The target is a bacterial Ig-like domain-containing protein from Bacillota.

Target sequence: MNDFEGVSMSVVEESISKTGVTVVIENDSEKEMEYGESYALEKKINGRWYKVPIILKGNHGFEAIAYTVPPSSAVEWKTSWNGLYGTLKNGEYRIVKDVMDFREAGDYDKYNLAAEFEINE

Starting nanobody, numbered sequentially along the chain: QVQLQESGGGLVQAGDSLRLSCAASGRTFSIKPMGWFRQAPGKEREFVAGILLRIGFTHYADFVKGRFTISRDNVKNTVYLQMNSLKPEDTAVYYCAAHLGLTLSRNPEYWDYWGQGTQVTVSS

Predicted complex (target, then binder):
Amino acid sequence: MNDFEGVSMSVVEESISKTGVTVVIENDSEKEMEYGESYALEKKINGRWYKVPIILKGNHGFEAIAYTVPPSSAVEWKTSWNGLYGTLKNGEYRIVKDVMDFREAGDYDKYNLAAEFEINE
Amino acid sequence: QVQLQESGGGLVQAGDSLRLSCAASGRTFSIKPMGWFRQAPGKEREFVAGILLRIGFTHYADFVKGRFTISRDNVKNTVYLQMNSLKPEDTAVYYCAAHLGLTLSRNPEYWDYWGQGTQVTVSS
Repeated sequence: MNDFEGVSMSVVEESISKTGVTVVIENDSEKEMEYGESYALEKKINGRWYKVPIILKGNHGFEAIAYTVPPSSAVEWKTSWNGLYGTLKNGEYRIVKDVMDFREAGDYDKYNLAAEFEINE
Repeated sequence: QVQLQESGGGLVQAGDSLRLSCAASGRTFSIKPMGWFRQAPGKEREFVAGILLRIGFTHYADFVKGRFTISRDNVKNTVYLQMNSLKPEDTAVYYCAAHLGLTLSRNPEYWDYWGQGTQVTVSS
């Protein structure tokens, strides 16, 4: 978790809501980084992280689209999870996002970024 | 199309402050980051500061070291560069830049639109 050296993700504090957040991904590495639309939410319960249950039935998936964050760059990424996870309750959460050092099909390294936030509305 | 117009350049003494403005016009709803670059004679254009307009996230070159502050006024489609504690090495033409993608990059090749530049001269 947070295992891509020089790459970090943080939550934009004023964007926090029960239905979504905006994050900023900063790439201070020398590698080109790729990410897509996929993410997961986890909730902290008694000091441990648990996956937030998906409430959506039927057609669930993320668009198969990739974005590039060059070295020495930052990007904002916004998500609204109300259709996937519903309206979250107050608590401590983290958003988890896959990122890749993609070189070609079958030749990439996969990493995970996480950013913690609190809902206390 | 997007047009950028810088203003606020001039001649100042070392230690002085100066505020640059960049007004955007045209199809401004598509702009995501705006920023400032500078170019001294005989040198390459280099990143100074950038901002993601929607969320206010800022990014600075290392040489800024807290002396410069980028800010925005989304109602006026304008960004500002407040430059404090100016040094002779800050002497350059300062360019405003804008980009339609979500990436705020220090690399000038990632920026789509550029202003004409405003001269800042800092005497010792």

All structures and outcomes here are computed predictions, not lab measurements.

Round 1 makes I55P in the binder's CDR2, where I55 rests against target V12 and E76. When you put in this proline, predicted affinity falls sharply from that of the parent, the best design so far. The model cannot place the variant reliably. Proline may remove useful packing, distort the loop, or both.

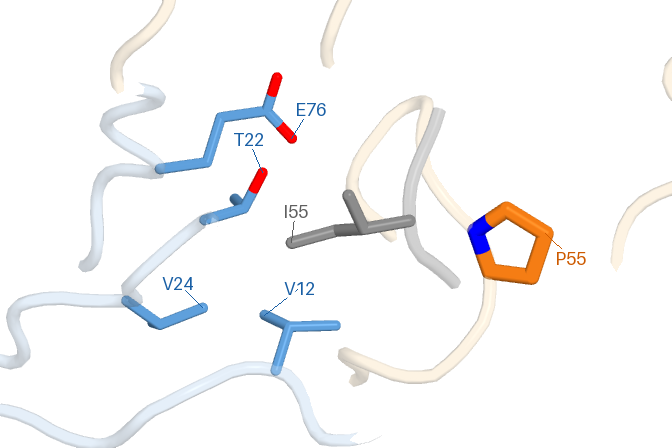
I55P overlaid on the parent's pose, with the old side chain gray, the new one orange, and target V12, T22, V24 and E76 blue. Each close-up shows one of several predicted models, with close polar atoms joined by dashes; a bond that most other predictions lack is treated as absent in the text.

Round 2 is L52R/I55M/L102T. All three original residues meet target E76, though L52 only grazes it. Compared with the parent, the combination is predicted to reduce affinity greatly. No dependable pose emerges, and the loss cannot be assigned to one mutation.

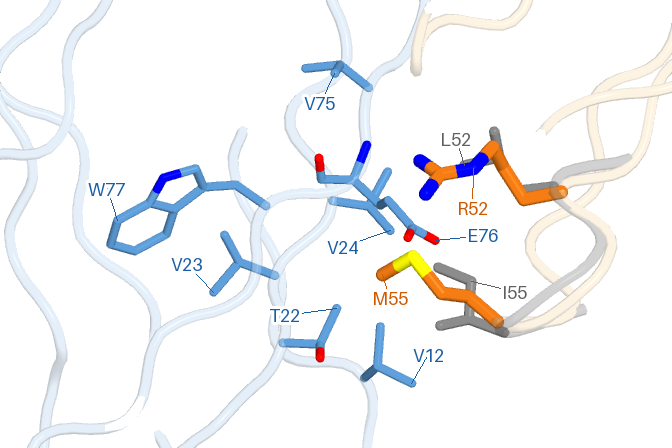
I55M and L52R on the parent's pose, with target V12, T22, V24 and E76.

Round 3 tries L52V, shortening the leucine at the edge of target E76. Binding drops steeply, per the model, and the pose becomes uncertain. So light a contact hardly explains this, and L52 may instead support the shape of the binding loops.

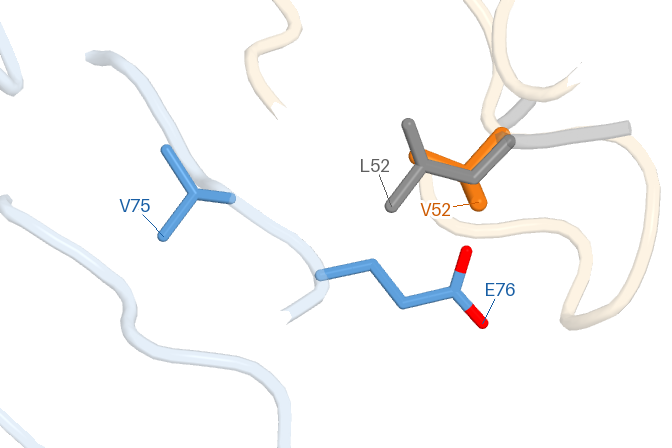
L52V beside target V75 and E76.

Round 4 makes G101K in CDR3, at a glycine with no stable target contact. The mutation greatly improves predicted binding and is carried forward. K101 has no stable contact either, but neighboring L102 gains a backbone-to-backbone hydrogen bond with target E76. Replacing a flexible glycine may settle the loop against that target strand.

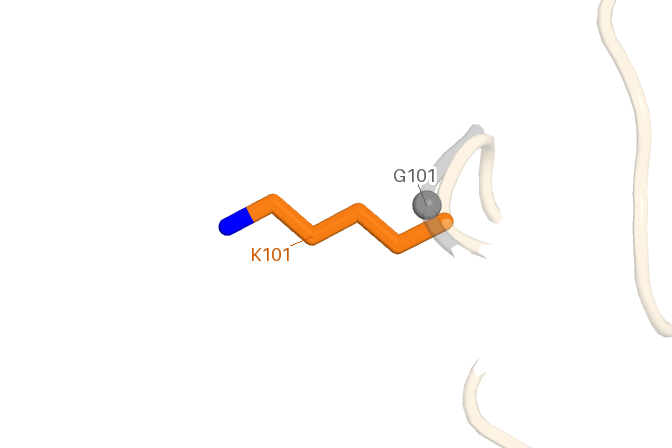
G101K, with no target residue near enough to draw.

Round 5 tests S105T, at a serine that hydrogen-bonds to target S73. Judged against the parent, the predicted effect is a reduction in binding. T105 keeps the bond, but the parent's salt bridge from binder R106 to target D28 disappears. The extra methyl group may nudge the adjacent arginine out of position.

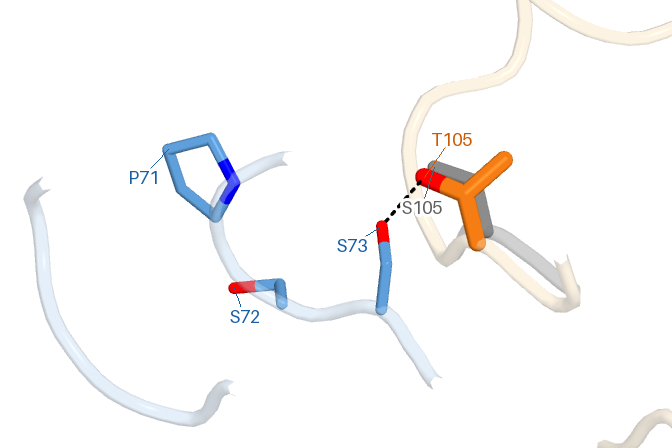
S105T beside target P71, S72 and S73.

Round 6 makes F57K, replacing a CDR2 ring that lies across target V24, E26 and A74. With lysine in the binder, predicted affinity falls sharply, and no reliable complex forms. Any attraction to E26 apparently cannot make up for the ring's broad nonpolar surface.

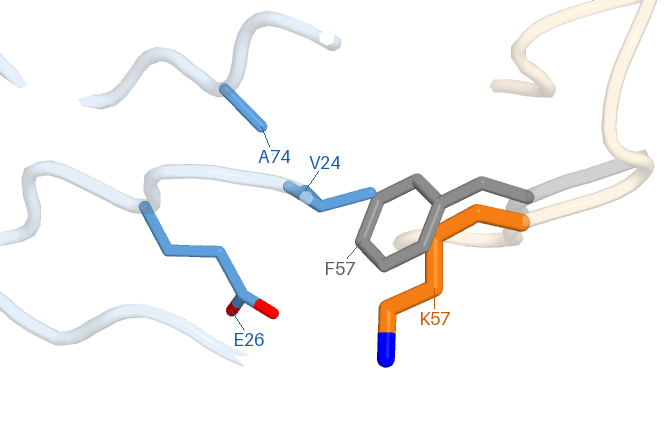
F57K with target V24, E26 and A74.

Round 7 replaces the same ring through F57M. Relative to the parent, this is predicted to reduce affinity greatly, leaving the pose unresolved. Methionine is nonpolar but flexible, which suggests that this patch needs a flat aromatic shape as well as hydrophobicity.

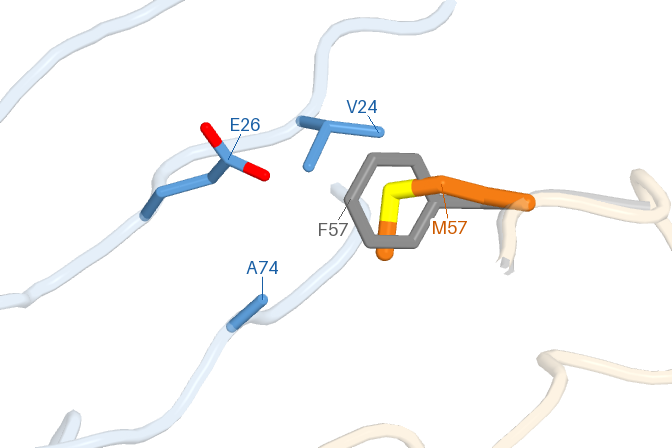
F57M with target V24, E26 and A74.

Round 8 tries L104F, at a leucine whose backbone hydrogen-bonds to that of target A74. Modelled binding drops steeply, with no trustworthy placement. Phenylalanine has the same backbone groups, so its bulk may be keeping the two chains from pairing.

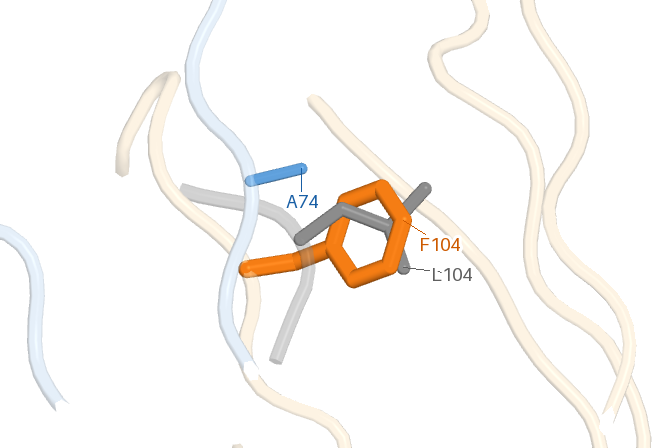
L104F beside target A74.

Round 9 is I55A/L102I/L104N. Binder I55 touches target V12 and E76, while L102 and L104 pair with the target backbone at E76 and A74. The set severely weakens predicted binding and gives no clear pose. It may disturb both packing and pairing, but the mutations' shares are unknown.

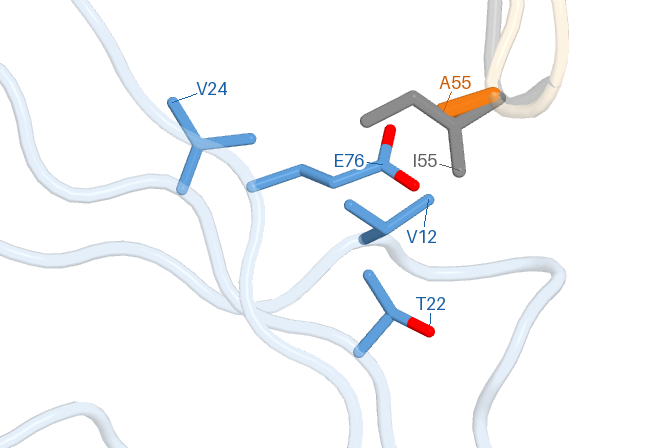
I55A on the parent's pose, with target V12, T22, V24 and E76.

Round 10 makes R54G/T103N/S105A. Binder R54 hydrogen-bonds to target T22 and forms a salt bridge with E76, close to the like charge of K78. Binder T103 sits against target P70 and V75, and S105 bonds to target S73. The predicted effect on binding is a large reduction. The new contacts are uncertain, but glycine and alanine cannot make the old side-chain bonds, which plausibly contributes.

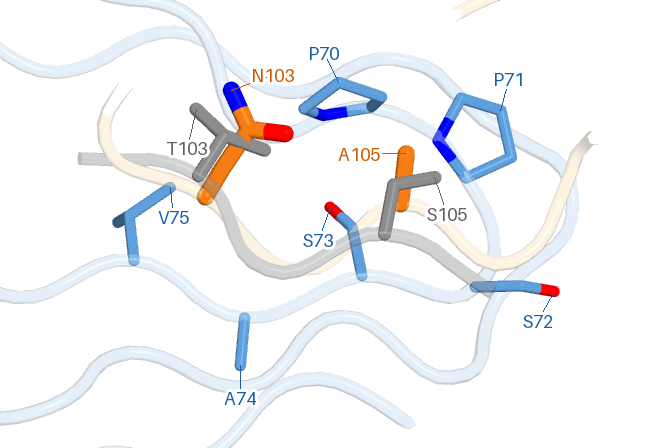
T103N and S105A along target P70 through V75.

Round 11 tests L52R alone, at the leucine that skims target E76. When you put arginine here, predicted affinity falls sharply. The model finds no convincing pose despite the nearby opposite charge, again suggesting a structural role for leucine. This mutation could have been enough to cause the loss in round 2.

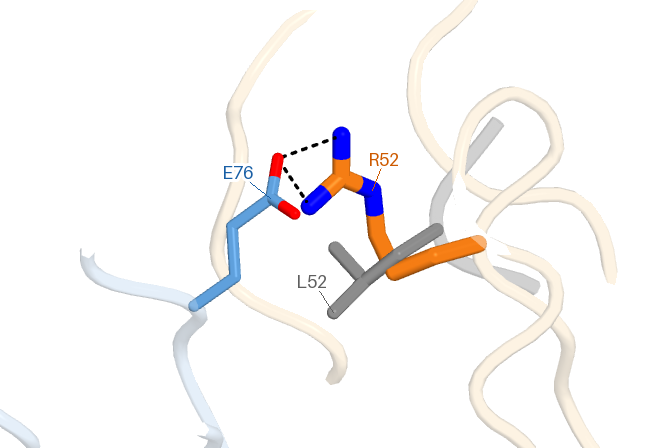
L52R beside target E76.

Round 12 is R54Y/S105D/R106G. Binder R54 engages target T22 and E76, and S105 engages target S73. Binder R106 bridges to target D28 and both lies against S72 and pairs with its backbone. Against the parent, the set is predicted to reduce affinity greatly, and no firm pose results. Removing two positive charges and adding a negative one probably suits this site's acidic residues poorly.

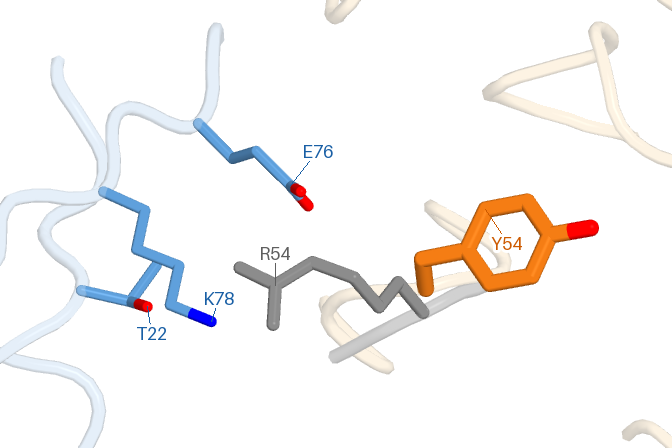
R54Y on the parent's pose, with target T22, E76 and K78.

Round 13 tries H99D, at a CDR3 histidine with no lasting target contact. Binding rises, per the model, and H99D joins G101K in the parent. D99 makes no lasting contact either, so contacts do not explain the gain. An effect on loop shape is possible.

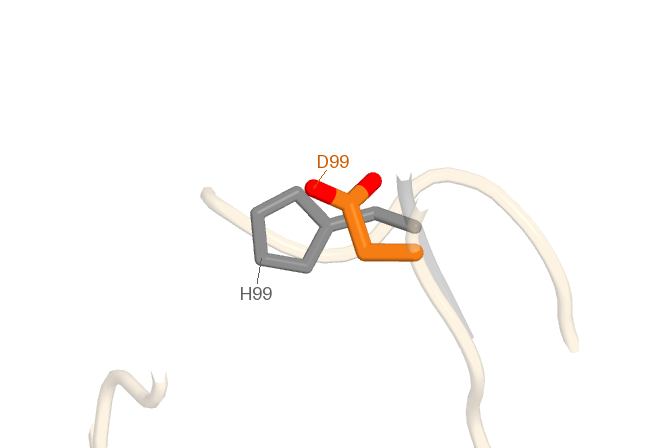
H99D, with no target residue near enough to draw.

Round 14 makes R54F/F57G/S105G, replacing the arginine at target T22 and E76, the ring over target V24, E26 and A74, and the serine at target S73. Together these severely weaken predicted binding. The variant has no reliable placement, perhaps because both loops lose side-chain anchors at once.

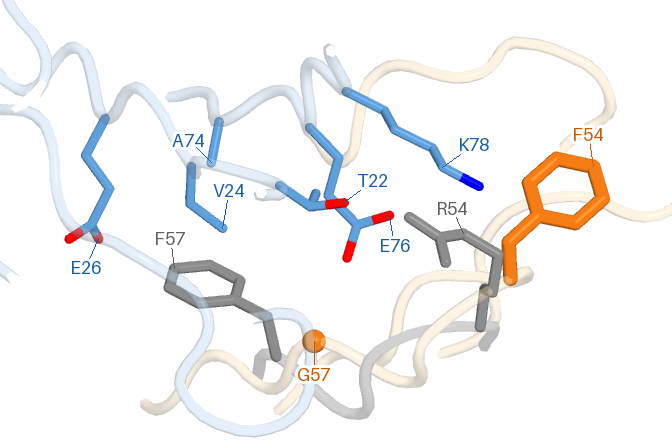
F57G and R54F with target T22, V24, E26, A74, E76 and K78.

Round 15 is L52Y/T103L/L104E. The original residues respectively brush target E76, lean on P70 and V75, and pair with the backbone of A74. The computed effect on binding is a large reduction from the parent, with the pose left in doubt. Crowding or the new charge could contribute, but neither is isolated.

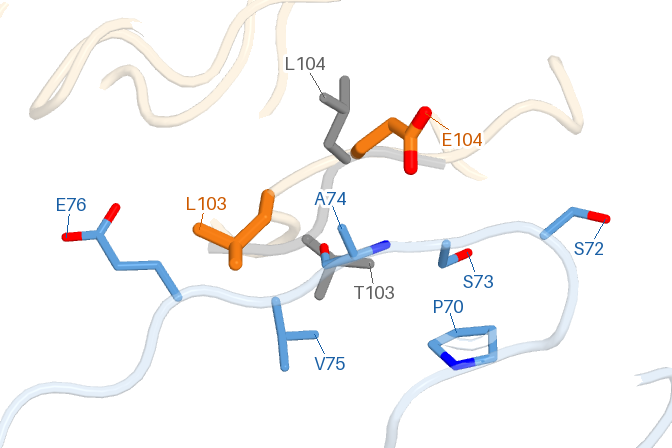
T103L and L104E on the parent's pose, with target P70 and S72 through E76.

Round 16 makes L52N/I55V/R106P. Binder L52 and I55 border target E76, with I55 also reaching V12, and binder R106 holds target D28 and S72. With these mutations in the binder, predicted affinity falls sharply and no credible pose remains. Proline lacks both arginine's charge and a backbone NH, one possible cause among several.

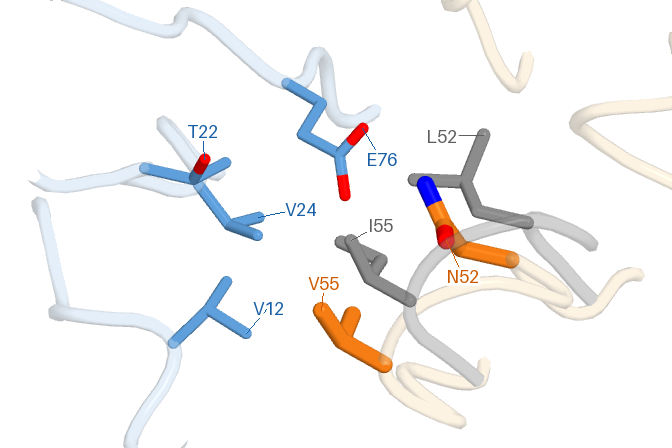
I55V and L52N with target V12, T22, V24 and E76.

Round 17 is P33A/F57Y/L100D. Binder F57 covers target V24, E26 and A74, while P33 in CDR1 and L100 in CDR3 have no consistent contact. Compared with the parent, the set is predicted to enhance affinity, and all three mutations are kept.

Y57 preserves the ring's packing and adds a hydrogen bond to target E26, and binder R106 gains one to the backbone of target S72. A33 and D100 make no consistent contact. Tyrosine's hydroxyl is a plausible source of the gain, since it suits a glutamate at the edge of a nonpolar patch, but F57Y is not tested alone.

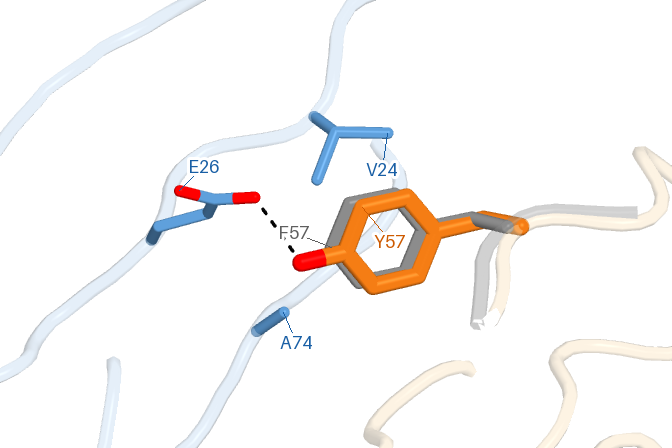
F57Y with target V24, E26 and A74.

Round 18 tries L52M/I55K/L104I. The original residues respectively graze target E76, rest on V12 and E76, and pair with A74. Binding drops steeply, per the model, and the variant cannot be placed with confidence. Lysine may be a poor neighbor for nonpolar V12, though either leucine replacement could also matter.

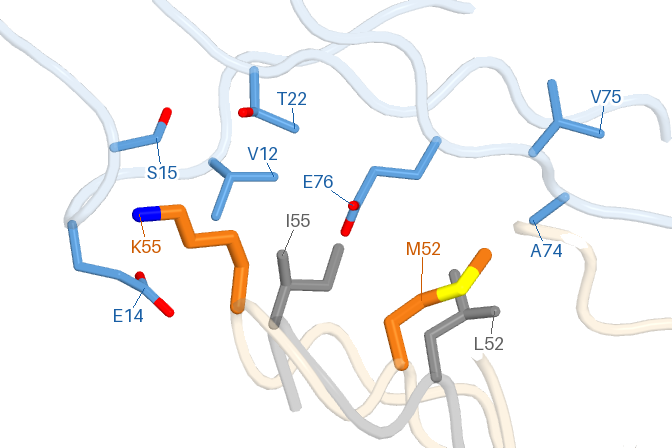
I55K and L52M with target V12, E14, T22, V75 and E76.

The best design comes from round 17 and carries P33A/F57Y/H99D/L100D/G101K. It has a confidently modelled interface and is predicted to bind far better than the starting nanobody.

Its sequence: QVQLQESGGGLVQAGDSLRLSCAASGRTFSIKAMGWFRQAPGKEREFVAGILLRIGYTHYADFVKGRFTISRDNVKNTVYLQMNSLKPEDTAVYYCAADDKLTLSRNPEYWDYWGQGTQVTVSS

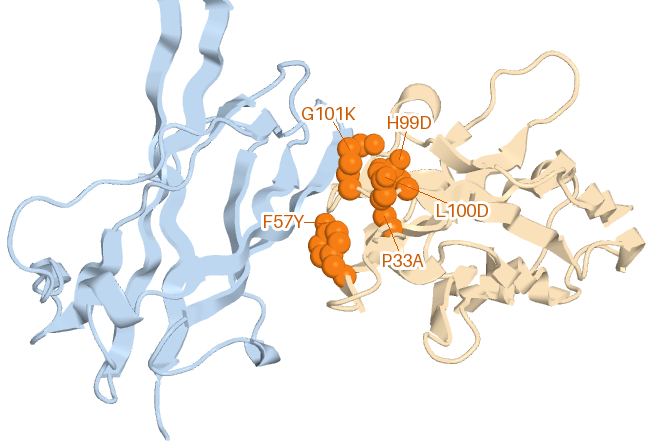
The final complex, with the target pale blue, the binder pale orange, and side chains that differ from the start as orange spheres.

The predictions favor a binder that lays its CDR3 backbone along the target strand, pairing L102, L104 and R106 with target E76, A74 and S72. On that loop they favor leucine at 104 over phenylalanine, and serine at 105 over threonine for the bond to target S73. The best design also keeps a positive R106 for target D28, L102 against target E76, and T103 and Y110 against target P70, though none of these is tested alone.

In CDR2, the favored arrangement has an aromatic ring at 57 over target V24, E26 and A74, a branched nonpolar I55 by target V12, and R54 bridging to target E76. Leucine is preferred at 52 despite its faint contact.

The predictions argue against proline at 55, nonaromatic residues at 57, and replacing several contact residues at once. They leave the most room for change just ahead of the pairing segment, at binder positions 99 to 101, where charged side chains are accepted without any steady contact with the target.